# Tuning a minibinder against a bacterial DNA repair methyltransferase

The target, a bacterial methylated-DNA--protein-cysteine methyltransferase or possibly one domain of it: MIAMATDEAICVLDFLDQTTWYRDQAEVLLRLEAKDMEQENALLLELEKQLKEYFAKERKEFTLPITLVGTPFQEEVWKVLQTIPYGETRTYKEQAIAVGNPKGVRAVANANSKNRLSIIVPCHRVIGSNGTLIGYAGGLSRKEFLLNLEKSNS

The starting design, an 81-residue minibinder: DDDEEVVQGAIVPAPRRSRDDRDEVDAELLSLVRNRRGRTRIKTRPVRVPVRLGREILRGGRVAVDPDGDRPLPTVSIRRI

Modelled complex:
Amino acid sequence: MIAMATDEAICVLDFLDQTTWYRDQAEVLLRLEAKDMEQENALLLELEKQLKEYFAKERKEFTLPITLVGTPFQEEVWKVLQTIPYGETRTYKEQAIAVGNPKGVRAVANANSKNRLSIIVPCHRVIGSNGTLIGYAGGLSRKEFLLNLEKSNS
Amino acid sequence: DDDEEVVQGAIVPAPRRSRDDRDEVDAELLSLVRNRRGRTRIKTRPVRVPVRLGREILRGGRVAVDPDGDRPLPTVSIRRI
């Protein structure tokens, strides 16, 4: 995985083979009016530790400062994602209702596909109304893996 | 708006296209623009770039920084984990 952080918060966490990672890097740097540097950061070291614990089924919640960097609508959608507990799922319709846009299922799904913080902002916990996975920026195999990992540890 | 100023730009890979072109590949230019009221948006434009630059982009080699120069920018740390 690849991650980015300011001095104050994590802002990107993507899978390395995720084709959208370059766009996440570019859009975050543009919106923050910042440049990147390959360097050590205390939040990124803690993120690495907490991710190892999550995949070992030793951690269910992350205690890292994050910043959501997107359009106002995207940030609102991603904020609602953070309310979905570990091991639970919601439908895209339930997510749209929770966002306050009950008719905007497609808009919500598109915002989910642009999520910059894989796992921490749990877009993998949103599924189709019939239980189908629909989509995931990291690929459907990873979405299924994350859901099964969390279900097995609930 | 004619009053929009380009603050910063970046070039990112485009969705895959035909490989018929030998000298250039498709990319996207992302521009952060600011109006006179200080409001910003990201503007996207398709561009074609030399194949050499396309390879650098695919290796994670390029996000363009503001060409106007000496303004200190905060840094964002990046790490493979």
């Amino acid at each position: 995985m690849i991650a980015m952080a300011t001095d104050e918060a994590i802002c990107v966490l993507d899978f390395l083979d995720q084709t959208t990672w370059y766009r996440d890097q570019a859009e975050v740097l543009l919106r923050l009016e910042a440049k990147d540097m390959e360097q050590e950061n205390a939040l990124l070291l803690e993120l690495e530790k907490q991710l190892k614990e999550y995949f070992a089924k030793e951690r269910k919640e992350f205690t890292l400062p994050i910043t959501l960097v997107g359009t106002p609508f995207q940030e609102e959608v991603w904020k609602v994602l953070q309310t979905i507990p570990y091991g639970e799922t919601r439908t895209y319709k339930e997510q749209a209702i929770a966002v306050g846009n009950p008719k905007g299922v497609r808009a919500v799904a598109n915002a989910n596909s642009k999520n910059r913080l894989s796992i921490i902002v749990p877009c993998h916990r949103v599924i189709g109304s019939n239980g189908t996975l629909i989509g995931y920026a990291g690929g459907l195999s990873r979405k299924e893996f994350l859901l099964n990992l969390e279900k097995s540890n609930s | 708006d004619d009053d929009e100023e380009v603050v910063q730009g970046a070039i990112v890979p485009a969705p895959r296209r035909s490989r018929d072109d030998r000298d250039e590949v498709d990319a996207e230019l992302l521009s952060l623009v600011r109006n006179r009221r200080g409001r910003t948006r990201i503007k996207t434009r398709p561009v074609r770039v030399p194949v050499r630059l396309g390879r650098e982009i695919l290796r994670g080699g390029r996000v363009a920084v503001d060409p106007d120069g000496d303004r200190p920018l905060p840094t964002v740390s990046i790490r493979r984990i």

The site had two main parts. The binder's strand 5, at its C-terminus, made backbone hydrogen bonds with two target strands, Met1 to Ala5 and Lys35 to Glu38. The binder's strands 1 to 3 lay against the target helix running from Trp21 to Leu32.

Nothing here was measured experimentally: all structures and binding effects were computed. Each mutant was built on the best design so far, called the working design, and compared with it. Mutations always refer to the binder.

## The paired strands and the helix face

The first mutant combined S31V, V76I and I78K. Ser31 had no steady contact, Val76 touched the target's Met4, Ala5 and Leu29, and Ile78 touched its Ile2, Met4, Trp21, Met37 and Glu38. The predicted interaction benefited, and this became the working design. Ile76 additionally reached the target's Thr6, Leu32 and Ala34, while Lys78 made a hydrogen bond to its Gln25 and a salt bridge to its Asp36. Val31 made no steady contact. Fuller packing and new polar pairing could both have helped.

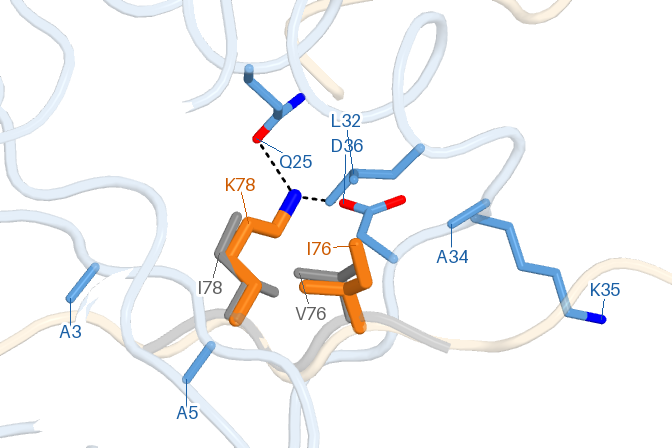
V76I and I78K near the target's Ala5, Gln25, Leu32, Ala34 and Asp36, with old side chains gray, new ones orange and target residues blue. Each close-up shows one of several predicted models, with close polar atoms joined by dashes; a bond that most other predictions lack is treated as absent in the text.

Next came A10V and L30F. Ala10 had grazed the target's Ala26 and Leu30, and the binder's Leu30 had rested on the target's Arg23, Glu27 and Leu30. Introducing the pair gave tighter predicted binding, and both were carried forward. Val10 packed against the target's Ala26 and Leu30, and Phe30 against its Arg23 and Ala26. Better nonpolar coverage of the helix apparently outweighed a lost salt bridge between binder Glu28 and target Arg23.

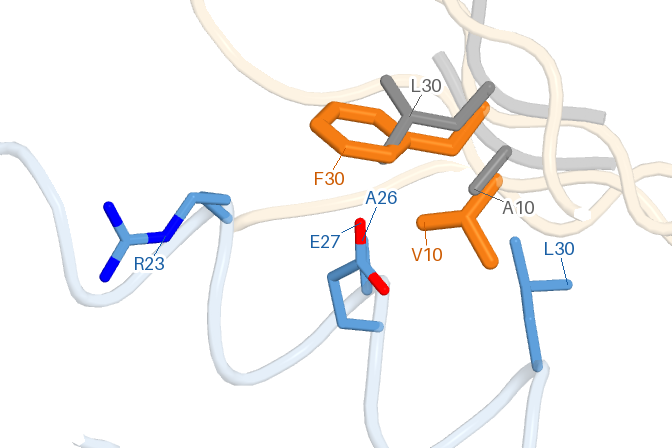
L30F and A10V with the target's Arg23, Ala26, Glu27 and Leu30.

V12K and V31M replaced a valine that packed on the target's Tyr22 and another that skimmed its Leu30. This mutant was predicted to fall far behind the working design, and no reliable complex emerged. Lysine may have put a charge where a small nonpolar group fitted, though Met31 could also have been responsible.

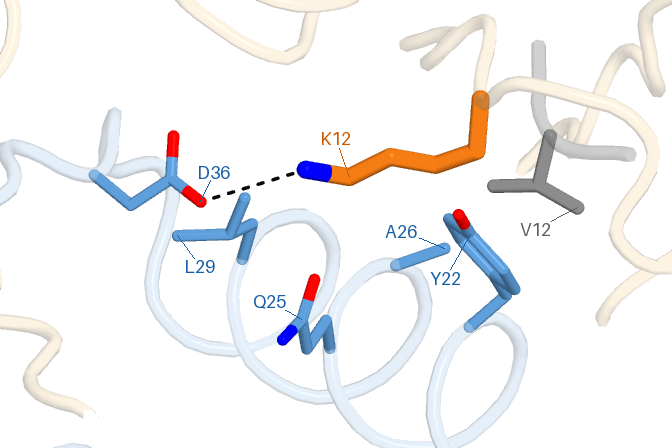
V12K with the target's Tyr22, Gln25, Ala26, Leu29 and Asp36.

F30M removed the ring lying on the target's Arg23 and Ala26, while T75A shortened a residue in light contact with its Lys35 to Met37 and Gln39. The modelled interaction suffered. Met30 shifted to the target's Ala26, Glu27 and Leu30, Ala75 touched its Met37, and binder Lys78 lost its hydrogen bond to target Gln25. That loss may have mattered, as may giving up threonine, which suits a strand better than alanine.

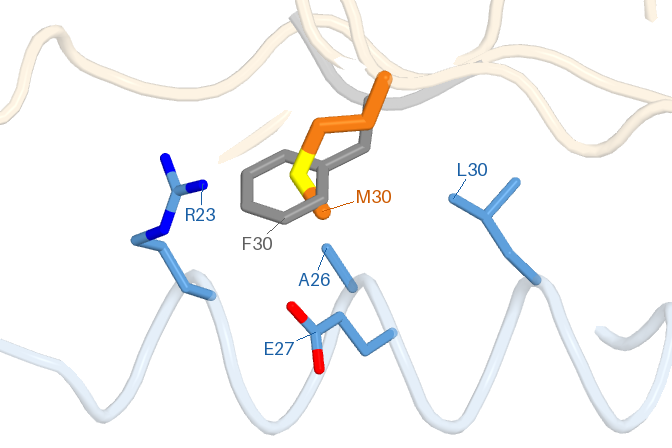
F30M with the target's Arg23, Ala26, Glu27 and Leu30.

L32I changed only the branching of a leucine that touched the target's Leu30 and Glu33. It gave far looser predicted binding, with no dependable placement of the binder. Since the two residues are isomers, shape was the likely issue: isoleucine branches nearer the backbone.

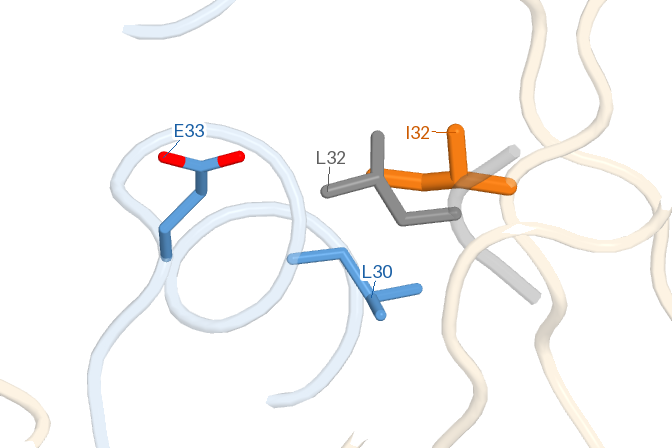
L32I with the target's Leu30 and Glu33.

## Strand 5 and the neighboring loops

I76Y was paired with I81R. Ile76 sat among the target's Met4, Ala5, Leu32 and Ala34, and Ile81 against its Met1, Ala3, Leu47 and Glu48. The mutant came out far behind in the predictions, without a credible bound arrangement. A bulky ring or a charge could each have disrupted these largely nonpolar sites.

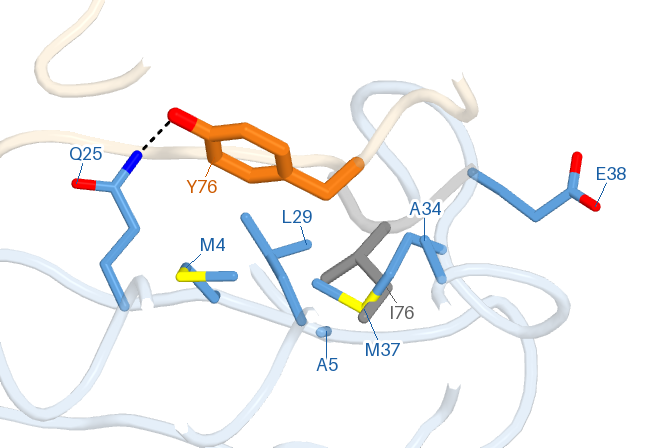
I76Y with the target's Met4, Ala5, Leu29, Ala34 and Met37.

Another mutant carried V7I, R62K and L73F. Val7 brushed the target's Glu33, Arg62 formed a salt bridge with its Asp36, and Leu73 lay on its Ala34 and Lys35. The computed interaction weakened. Ile7 remained marginal, Lys62 kept the bridge and touched target Leu29, and Phe73 added target Glu33. These contacts did not explain the decline.

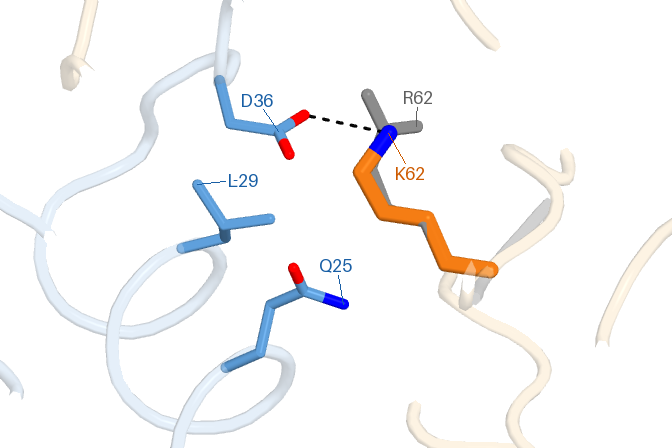
R62K with the target's Gln25, Leu29 and Asp36.

R80Q neutralized an arginine that rested on the target's Leu16. Predicted binding loosened, although Gln80 kept that contact. Arginine's length or its attraction to this acidic target may have helped, but no specific lost interaction showed this.

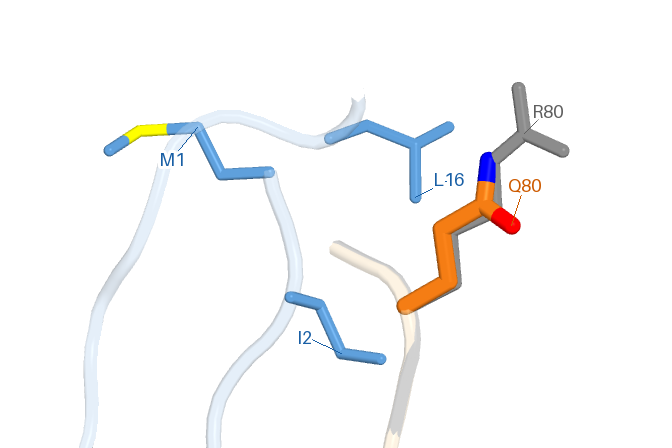
R80Q with the target's Met1, Ile2 and Leu16.

G9V, R62Y and P74H were tested together. Gly9 scarcely met the target's Leu30, Arg62 paired with its Asp36, and Pro74 touched its Ala34 while bonding through the backbone to its Lys35. The mutant was predicted to trail the working design. Val9 stayed peripheral, Tyr62 traded the salt bridge for hydrogen bonds to target Asp36 and packed on target Gln25 and Leu29, and His74 added a backbone bond to target Glu33. The new contacts may not have repaid the loss of proline's rigidity.

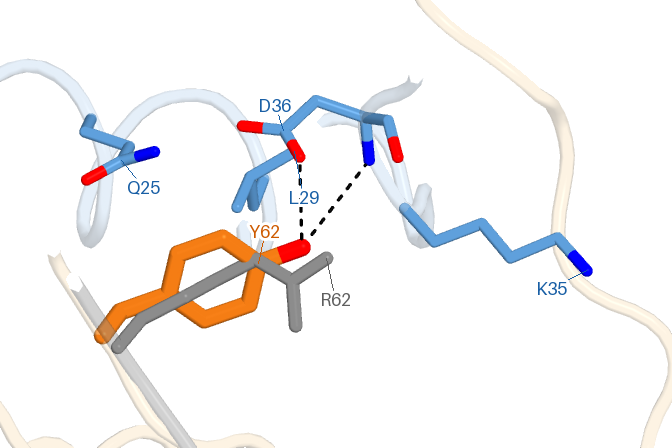
R62Y with the target's Gln25, Leu29, Lys35 and Asp36.

R34F and R79Y put aromatic rings in place of two arginines. Arg34 had formed a salt bridge with the target's Glu33, and Arg79 with its Glu40 and Glu48. The predicted interaction suffered badly, and no convincing complex formed. Leaving these carboxylates without positive partners was a plausible cause.

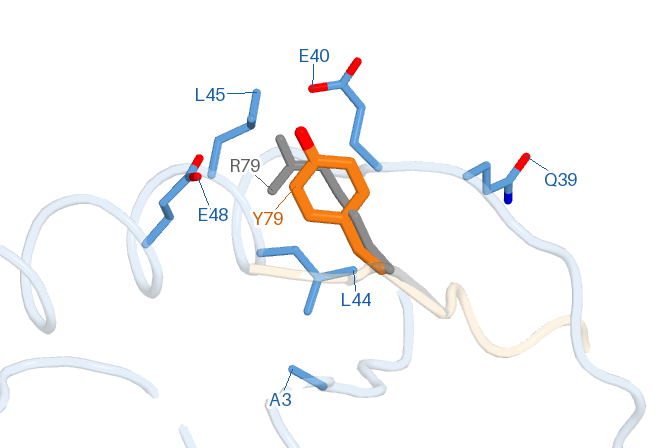
R79Y with the target's Ala3, Glu40, Leu44 and Glu48.

V31I, R71H and I81L followed. Val31 and Arg71 had only grazed the target's Leu30 and Glu33, respectively, while Ile81 packed on its Met1, Ala3, Leu47 and Glu48. The combination gave looser modelled binding. Ile31 stayed marginal, His71 had no lasting contact, and Leu81 lost packing on target Met1. Binder Arg79 also lost its bridge to target Glu40, suggesting a slightly poorer seat for the end of the strand.

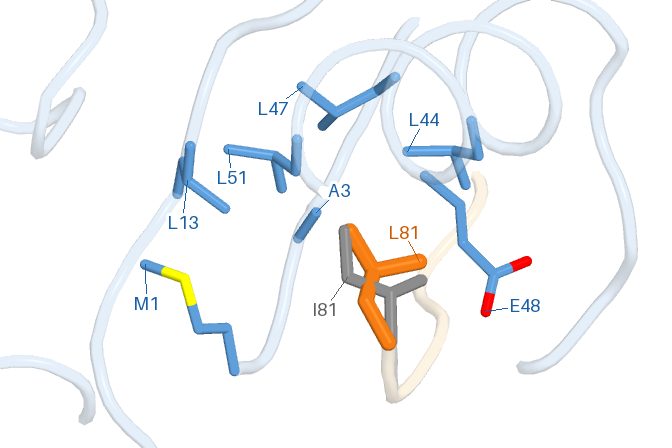
I81L with the target's Met1, Ala3, Leu47, Glu48 and Leu51.

## Around the target's Gln25 and Asp36

R62N alone replaced the arginine paired with the target's Asp36. It came out ahead in the predictions and became the working design. Asn62 hydrogen-bonded to both Gln25 and Asp36 of the target, while binder Lys78 still supplied a salt bridge to Asp36. A short amide linking these residues probably suited the site better than a second long cation.

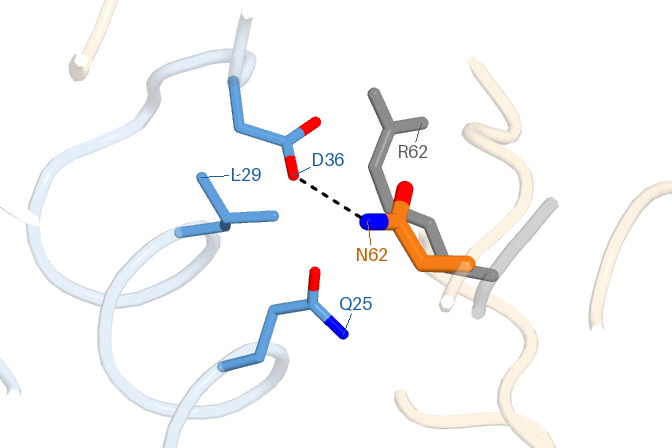
R62N with the target's Gln25, Leu29 and Asp36.

I76A and K78M changed the isoleucine nestled among the target's Met4, Ala5, Thr6, Leu32 and Ala34, and the lysine bonded to its Gln25 and Asp36. The computed interaction suffered greatly. Ala76 packed only on target Met4, and Met78 lay against target Ile2, Trp21 and Glu38. Binder Gly61 and Asn62 also lost their hydrogen bonds to target Gln25. The strand's backbone bonds survived, so lost side-chain packing and polar pairing were the likely causes.

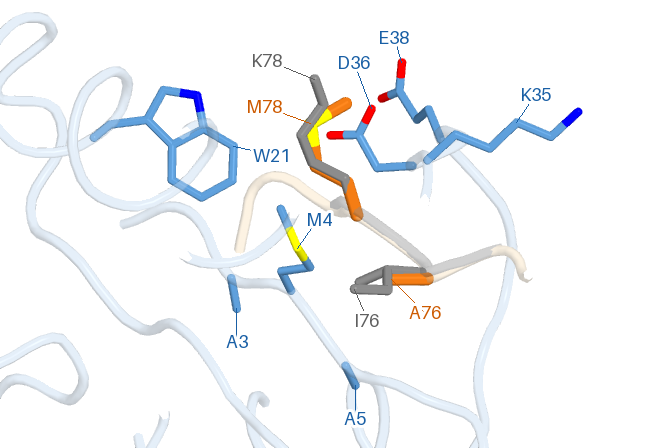
K78M and I76A with the target's Met4, Ala5, Trp21, Asp36 and Glu38.

F30W enlarged the ring on the target's Arg23 and Ala26, and R34Q neutralized the partner of its Glu33. Together they gave much looser predicted binding. Trp30 spread onto the target's Tyr22, Glu27 and Leu30, but Gln34 held no steady contact, and binder Asn62 lost its hydrogen bond to target Gln25. The missing salt bridge, or displacement by the larger ring, could have been responsible.

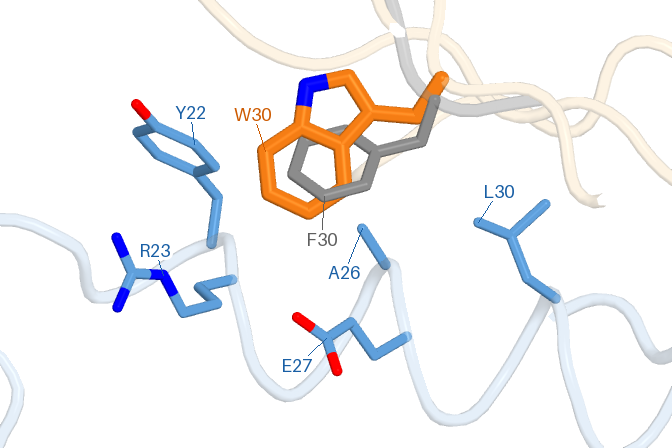
F30W with the target's Tyr22, Arg23, Ala26, Glu27 and Leu30.

## The target's Glu33–Lys35 turn and nearby contacts

L73N and I76L altered two residues that both touched the target's Ala34, with Leu73 also meeting its Lys35 and Ile76 filling the pocket beside its Met4. The mutant was predicted to fall behind. Asn73 retained only target Lys35, and Leu76 reached target Cys11 but left Ala34. Uncovering that alanine may have contributed, along with a lost bridge between binder Arg79 and target Glu40.

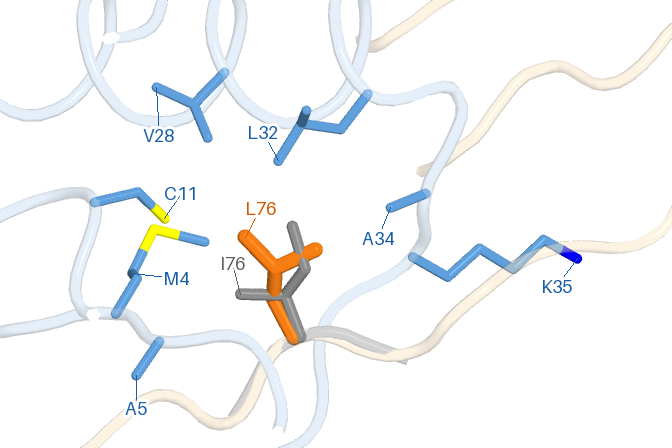
I76L with the target's Met4, Ala5, Cys11, Leu32 and Ala34.

P74Y replaced the proline lying on the target's Ala34 and backbone-bonded to its Lys35. The modelled interaction suffered. Tyr74 kept both contacts and added a backbone bond to target Glu33, but binder Ile76 slipped off target Ala5 and Leu32. Proline may have held the loop in a shape that seated the following strand.

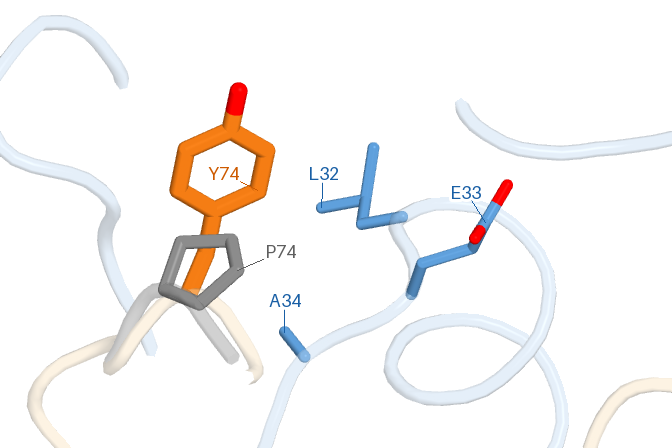
P74Y with the target's Leu32, Glu33 and Ala34.

P13T changed a proline touching the target's Tyr22, while K78I restored the original isoleucine in place of the lysine bonded to its Gln25 and Asp36. Predicted binding became far looser, with no trustworthy pose. Isoleucine could not make those polar bonds, but the starting design had accommodated it, so losing Pro13 may also have mattered.

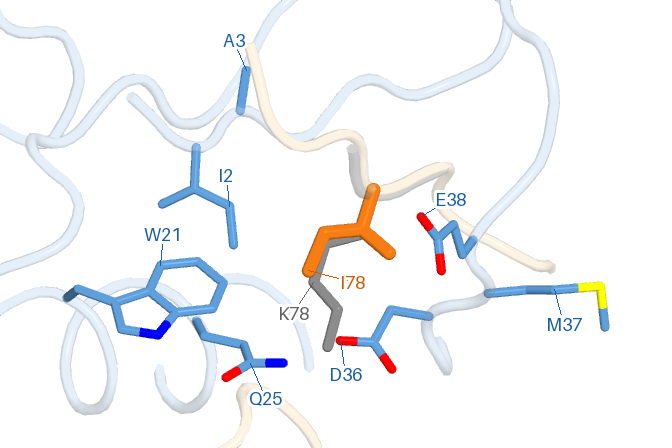
K78I with the target's Ile2, Trp21, Gln25, Asp36 and Glu38.

V7A, L32M and P74A changed residues that respectively grazed the target's Glu33, packed on its Leu30 and Glu33, and rested on its Ala34. The mutant was predicted to finish far behind. Ala7 lost contact, Met32 exchanged target Glu33 for Arg31, and Ala74 added a backbone bond to target Glu33. Binder Gln8 lost its hydrogen bond to the backbone of target Ala34. The changes at 32 and 74 may each have disturbed the fit around this turn.

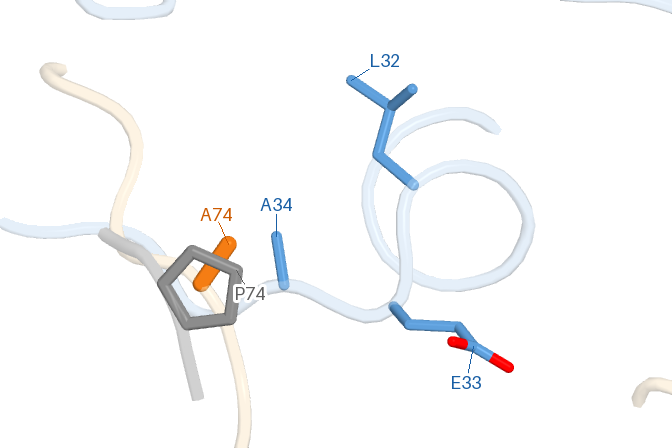
P74A with the target's Leu32, Glu33 and Ala34.

## What the target favors

The best design carried A10V, L30F, S31V, R62N, V76I and I78K. Its interface was modelled with confidence, and it was predicted to bind far better than the start.

Its sequence: DDDEEVVQGVIVPAPRRSRDDRDEVDAELFVLVRNRRGRTRIKTRPVRVPVRLGREILRGGNVAVDPDGDRPLPTISKRRI

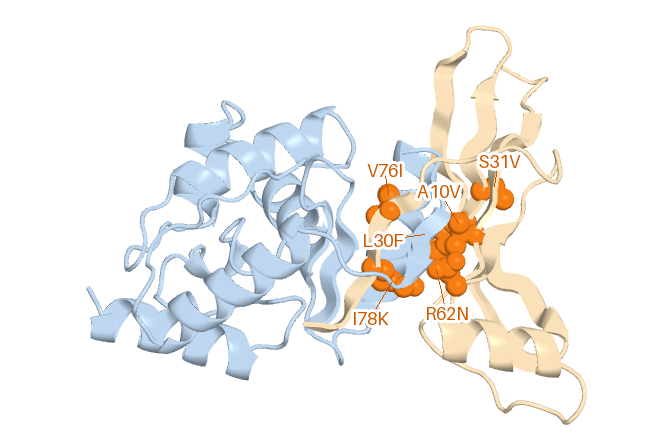
The final complex, with the target pale blue, the binder pale orange and side chains that differ from the start as orange spheres.

The predictions favored a binder strand paired with both target strands, carrying medium-sized nonpolar side chains at binder positions 76 and 81, with isoleucine faring best. Against the target helix, they favored the binder's Val10, Val12, Pro13, Phe30 and Leu32. For the target's Gln25 and Asp36, they favored lysine at binder position 78 with a short amide at 62. Arginines at binder positions 34 and 79 matched the target's glutamates, and arginine outperformed glutamine at 80.

The predictions disfavored isoleucine at binder position 32 and replacement of Pro74, even when the replacement added a backbone hydrogen bond. Mutants that put charge on nonpolar patches, removed the salt bridges to the glutamates, or greatly resized position 76 also fared poorly. Only the preferences at 32, 62, 74 and 80 rested on single mutations; the others were inferred from combinations.